# Mutating a minibinder against Burkholderia EsaK

EsaK sequence: MTALPISITYLPGPLPAESLIPAATLASYFDAASIIERAQARAASLLERAQSTLADAERDACRLREDAHRQGLADAAAELERARQDLIGETVQWLVDEADLEARIASQLDERLRLLIVSVVEPYLRNCDAVELLLEQVRACISADPGASPLALRVGTANAERIRAAVRDEPRVRVTVDAALCAIEARLESPHAIVHFDPDRHLELLLSRLRADAPKSSNDDEPN

Starting binder: SRRTREKARDVDSALMRFIEAMASIAESGEANSPSGARRIFEKVQDLLEAIDEFDEAVEEARKR

Folding the sequences together gives this model.
Amino acid sequence: MTALPISITYLPGPLPAESLIPAATLASYFDAASIIERAQARAASLLERAQSTLADAERDACRLREDAHRQGLADAAAELERARQDLIGETVQWLVDEADLEARIASQLDERLRLLIVSVVEPYLRNCDAVELLLEQVRACISADPGASPLALRVGTANAERIRAAVRDEPRVRVTVDAALCAIEARLESPHAIVHFDPDRHLELLLSRLRADAPKSSNDDEPN
Amino acid sequence: SRRTREKARDVDSALMRFIEAMASIAESGEANSPSGARRIFEKVQDLLEAIDEFDEAVEEARKR
């Protein structure tokens, strides 16, 4: 196949009206096309470089975030080990038999441990992917259902496509969108039961147990 | 009391297993995984149960 001796370029501007094109007019058309072609190539190069820089920055940010999360968990484990030595390992072995002192030590141990555990657990679990946590709970519930009965999984709008893709391998499960549900809220419905999933509420309940919430009967509210 | 010390050691053991789980998750590729989070939930629940039993033993000692 023989290449053309002249490359074919789309010319900007109006088409010449005459069948013969003067040499000066043709040169003007090629000059204008060359300028536009170079400008377009420069714009495409700048866009490609900007996209590459953004992709590199996103990858670097993701790596840094993952490394910080890992290091944070390791640092928290080391801090908890030091606290264990200070609060439990040595002191517990020397608990005295006098009831008032023992109760005071036990109360401080309980309070200090709960606060330390919250300081680790809350940031770790809040940084986890909430959709993946939801899916883990749903899959466990599906596995616990022994039948072949069809299951309806109702999910919020924001994550419906991601959830639908994630449960594609579950032929029993049909995903439907319920706009009344929050983004990470779900409801698994079977002929016998409805199971509600709310990972944010589950986290708040766990944190509430760790914080040992005070009874409502504080001095300000209920004298009787 | 002896029972109070035994329950305090149970708290120590549960805390040690929680710390070991945290370290294991940090060394693995599971730091942001749902399985890592589930292990943490489980170990915290175990620790809370041990703390509750310790508190119960303290309360029983006070009633004597």

Each effect below came from scoring a predicted interface, so neither structures nor outcomes were measured.

## Round 1: A23R + I51L

A23R + I51L was predicted to strengthen binding and became the template, the design on which further mutations were made. In the binder's second helix, Ile51 had only grazed EsaK's Asp110 and Arg114, whereas Leu51 packed against Arg114. Position 23, in the first helix, still just brushed target Ala77, so leucine's fit seemed the likelier cause, although neither mutation was tested alone.

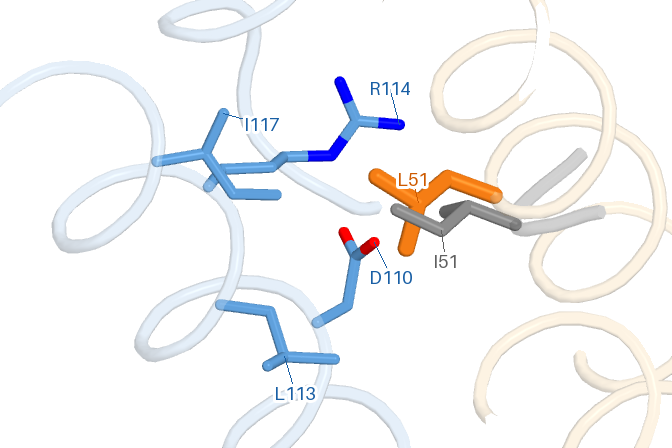
I51L beside Asp110 and Arg114, with the old side chain gray, the new one orange and target residues blue. Dashes in these pictures mark polar contacts in a single prediction; the text counts only contacts that most of the models share.

## Round 2: M22F + R62H

M22F + R62H left predicted binding about the same and was not kept. Phe22 retained methionine's contacts with target Leu73 and Val120 but exchanged Ala76 and Ala77 for Tyr124, perhaps an even hydrophobic trade. His62 lay against target Ala103, as arginine had.

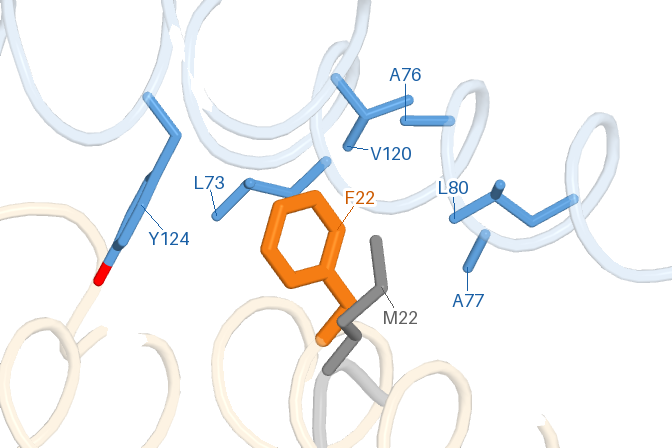
M22F among target Leu73, Ala76, Ala77, Val120 and Tyr124.

## Round 3: M16E + I19Y

The calculation disfavored M16E + I19Y. In the template's first helix, Met16 and Ile19 both rested on target Arg84, and Ile19 also met Leu80 and Glu81. The mutant could not be placed reliably, leaving its contacts unknown.

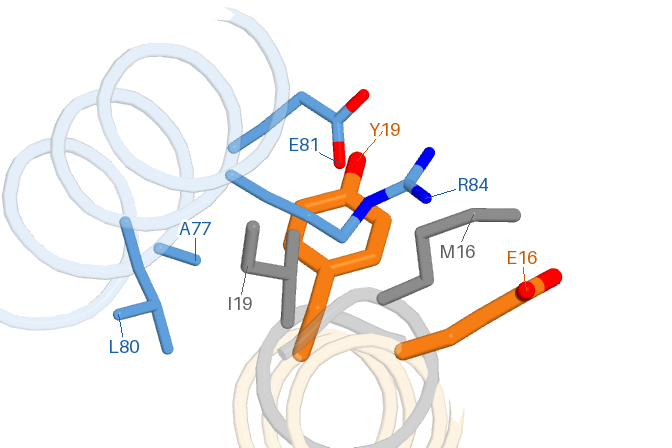
M16E and I19Y near target Leu80, Glu81 and Arg84.

## Round 4: I19Y + V58L

I19Y + V58L was expected to give a weaker binder, again with an uncertain pose. Binder Val58 had fitted against target Ala103 and Ala106. Two setbacks sharing Tyr19 suggested that its ring was too bulky for the site, though the accompanying mutations could also have been responsible.

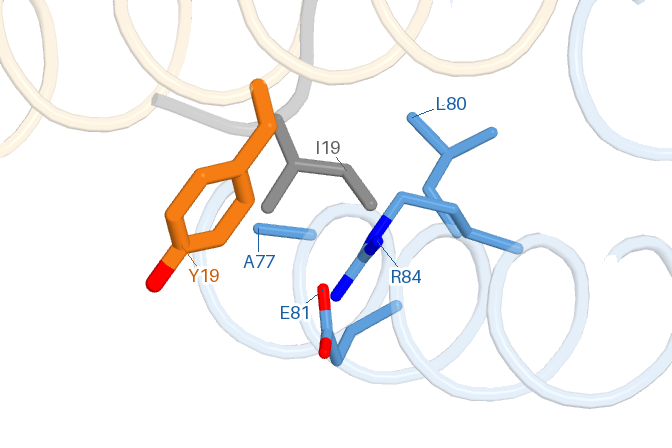
I19Y beside target Ala77, Leu80, Glu81 and Arg84.

## Round 5: S1A + R9E + F41R

S1A + R9E + F41R was inferior by the score. The binder's Ser1 had made a backbone hydrogen bond to target Glu102, while Arg9 had no steady partner. Phe41 had nestled among target Leu125, His202, Leu203 and Leu206. Burying a charge among those leucines was plausibly costly, but no dependable structure emerged to show it.

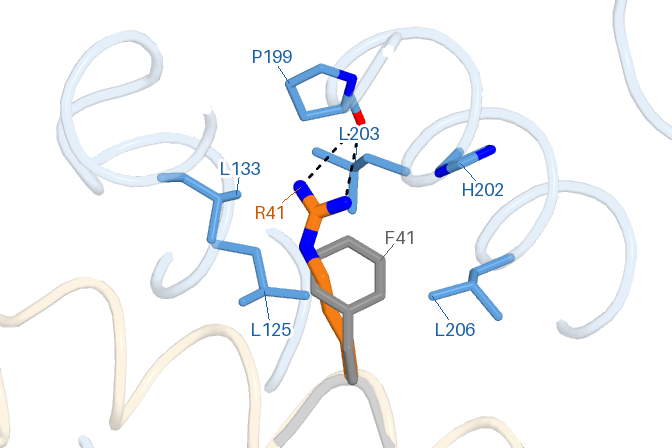
F41R amid target Leu125, His202, Leu203 and Leu206.

## Round 6: R38L + Q45E + D55R

R38L + Q45E + D55R was predicted to strengthen binding greatly, and all three mutations entered the template. Binder Asp55 had formed a salt bridge with target Arg114 while sitting near the negative Asp110. Arg55 reversed this arrangement, pairing with Asp110 and packing against Arg114 despite their shared charge. It also reached a target loop, touching Ala214 and hydrogen bonding to the backbone of Ala212 and Asp213.

Along the same helix, Leu38 replaced a salt bridge to target Glu136 with packing against Leu133, Glu136 and Gln137. Glu45 hydrogen bonded to target His202, where glutamine had merely skimmed Leu206. Any of the three could have contributed.

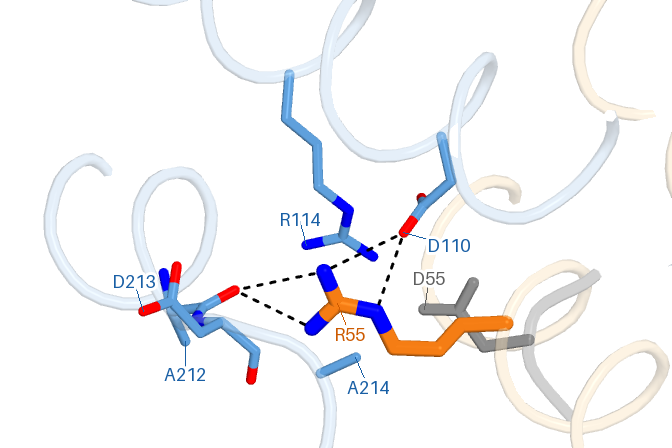
D55R with target Asp110, Arg114, Ala212, Asp213 and Ala214.

## Round 7: N32D + V44I

N32D + V44I was disfavored relative to the new template. In the binder's connecting loop, Asp32 gained a salt bridge to target Arg65 but lost asparagine's hydrogen bond to the Glu66 backbone. Aspartate cannot donate that bond, and its charge may have repelled Glu66. Ile44 kept valine's target partners, Val121 and Leu206.

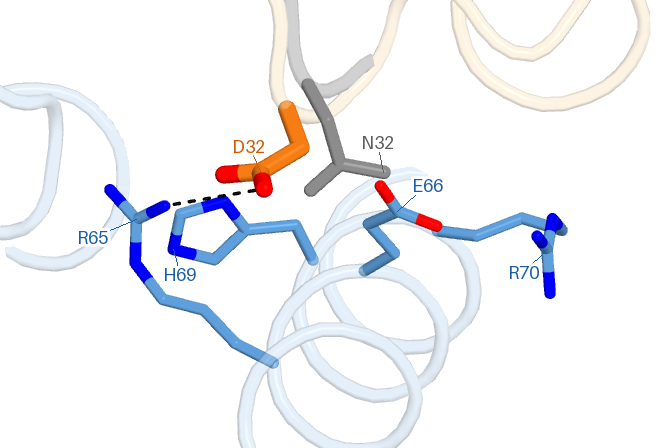
N32D near target Arg65, Glu66 and His69.

## Round 8: A26W + F54D

Predicted binding weakened with A26W + F54D. Binder Ala26 had sat against target Leu73 and Ala74, and Phe54 against Ala106, Leu109 and Asp110. Neither replacement held a steady contact. Tryptophan probably outgrew its space, while aspartate offered no hydrophobic surface to replace the ring.

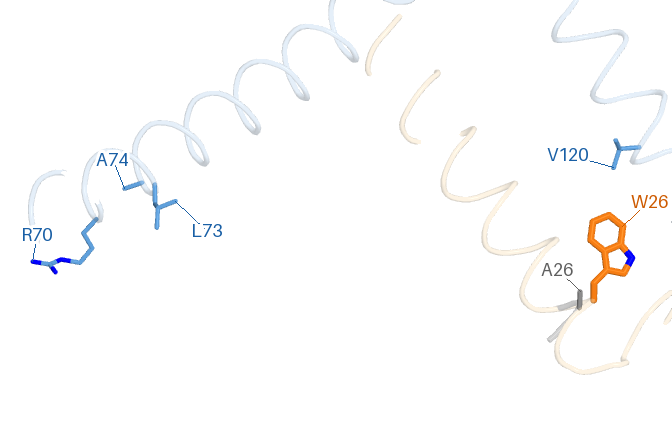
A26W beside target Arg70, Leu73 and Ala74.

## Round 9: A31S + L38F + L51N

A31S + L38F + L51N was far inferior by the score and yielded no trustworthy pose. Binder Leu51 had packed against target Leu113 and Arg114, a role that polar asparagine probably filled poorly. Disturbing Ala31 near target Arg70, or Leu38 near target Leu133, may also have mattered.

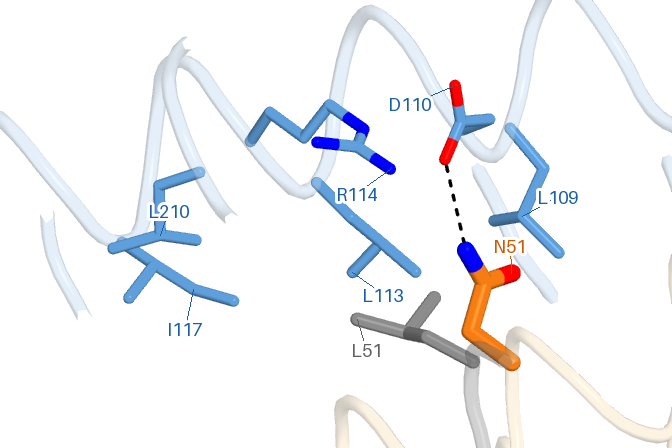
L51N among target Leu113, Arg114 and Ile117.

## Round 10: F18Y + A37Y

The calculation strongly disfavored F18Y + A37Y. Tyr18 kept phenylalanine's contacts with target Leu80 and Val121. Tyr37 extended beyond alanine's target partner, Cys128, to Leu125 and Leu133, while binder Leu38 lost touch with Glu136. A buried hydroxyl or crowding was possible, but the contacts did not explain so large a drop.

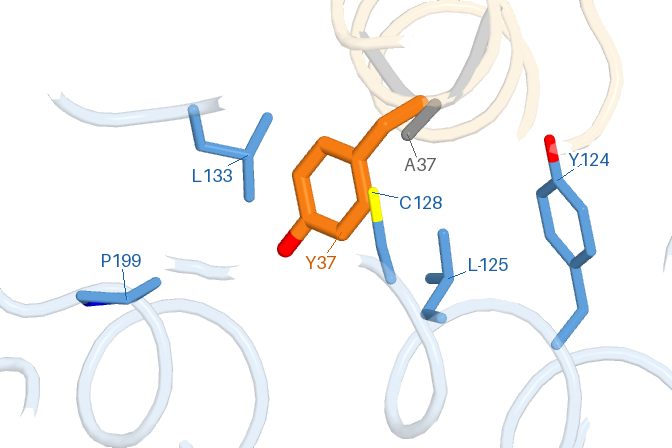
A37Y near target Leu125, Cys128 and Leu133.

## Round 11: A31E + L38D

A weaker binder was expected from A31E + L38D. Glu31 lost alanine's backbone hydrogen bond to target His69. Asp38 gave up packing against target Leu133 and Gln137 and brought a negative charge close to Glu136, a likely source of repulsion.

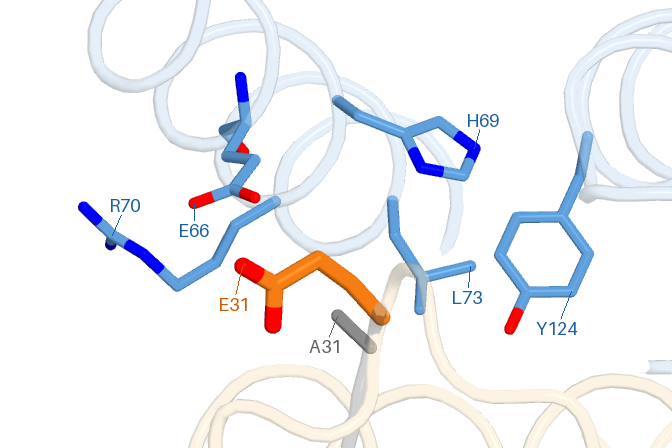
A31E beside target His69, Arg70 and Tyr124.

## Round 12: L15Q + A31Q

L15Q + A31Q was predicted to weaken binding sharply. Gln15 retained target Arg84 and added Leu113, but put a polar group where leucine had been. Gln31 lost the backbone bond to target His69 and bonded to the backbone of Glu66, which binder Asn32 no longer touched. The new contacts may thus have displaced more useful ones.

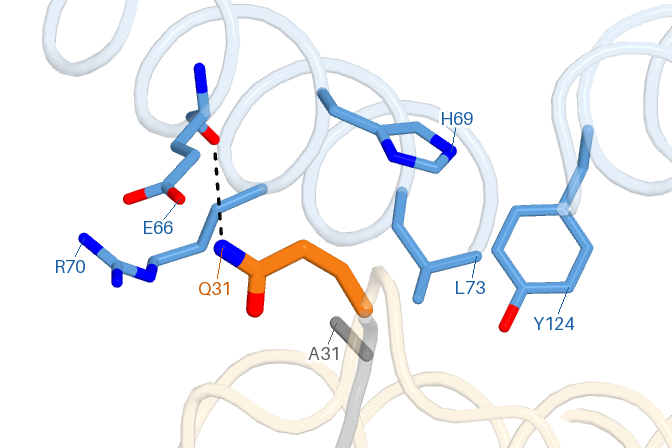
A31Q with target Glu66, His69, Arg70 and Tyr124.

## Round 13: F41I + V44L

F41I + V44L was favored by the calculation and joined the template. Ile41 kept only target Leu125 from phenylalanine's broad set of partners, and position 44 shifted from target Val121 and Leu206 to Leu210. Meanwhile, binder Ile40 gained target Leu73, and binder Glu45 and Leu48 gained Leu206. Redistributing hydrophobic bulk may have let the second helix settle better.

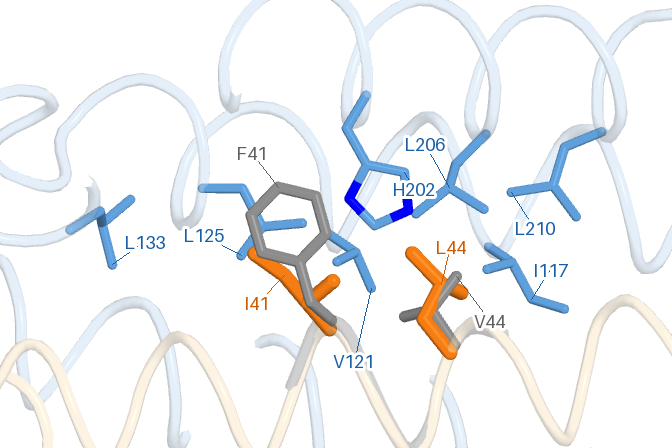
F41I and V44L among target Val121, Leu125, Leu206 and Leu210.

## Round 14: D12Y + L48R

By the score, D12Y + L48R was inferior to the updated template. Tyr12 traded aspartate's salt bridge with target Arg84 for hydrogen bonds to Thr91 and the Leu87 backbone. Arg48 kept leucine's target partners, Leu206, Arg209 and Leu210, but set a positive charge beside Arg209. Either electrostatic change could have hurt.

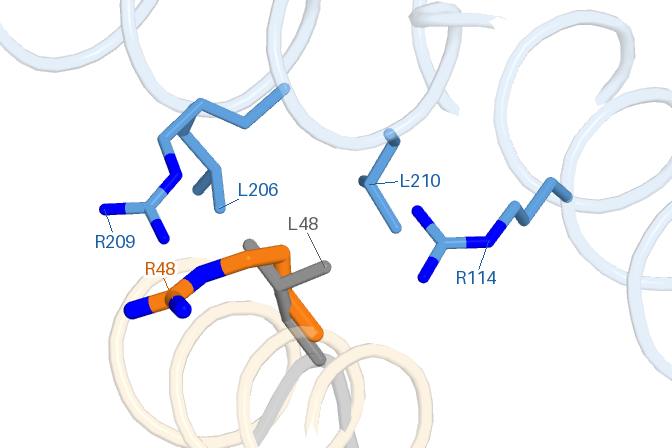
L48R near target Leu206, Arg209 and Leu210.

## Round 15: S1R + P34M

S1R + P34M was predicted to weaken binding. Arg1 lost the backbone hydrogen bond to target Glu102. Met34 added target Cys128 to proline's contacts with Glu132, Leu133 and Glu136, but may have sacrificed useful rigidity at the start of the second helix.

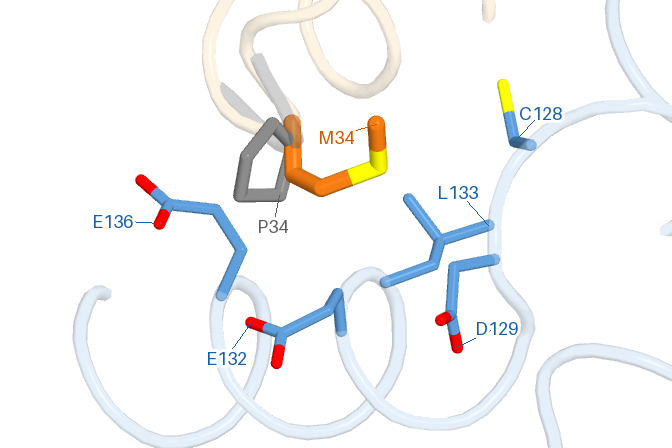
P34M beside target Cys128, Glu132, Leu133 and Glu136.

## The final design

The round 13 template was the best overall and was expected to bind far more strongly than the starting design. It carried A23R + R38L + F41I + V44L + Q45E + I51L + D55R.

Final binder: SRRTREKARDVDSALMRFIEAMRSIAESGEANSPSGALRIIEKLEDLLEALDEFREAVEEARKR

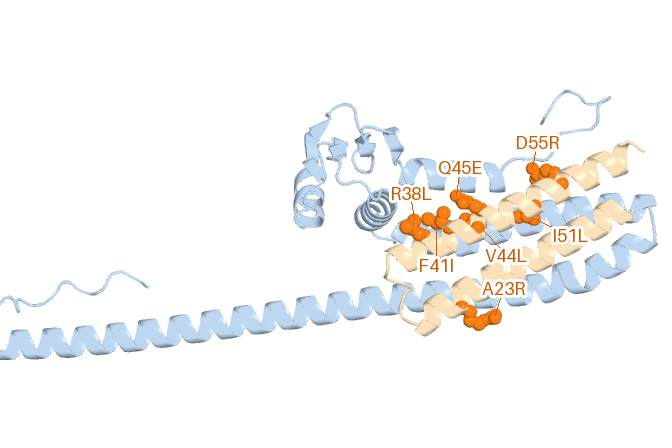
The final complex, with EsaK pale blue, the binder pale orange and mutated side chains as orange spheres.

## What EsaK wanted from a binder

The predictions favored hydrophobic faces on both binder helices: Phe18, Ile19 and Met22 around target Leu80, aliphatic residues at 38, 41, 44, 48 and 51, and phenylalanine at 54. Polar partners flanked these faces, with binder Asp12 meeting target Arg84, Glu45 meeting His202, and Arg55 reaching Asp110 and the nearby loop. Ala31 and Asn32 anchored the binder's own loop through hydrogen bonds.

Disfavored designs had large aromatics at binder positions 19, 26 or 37, acids at 32, 38 or 54, arginine at 41 or 48, or polar replacements at 15, 31 or 51. Because mutations always came in groups, each of these single-position preferences remained an inference.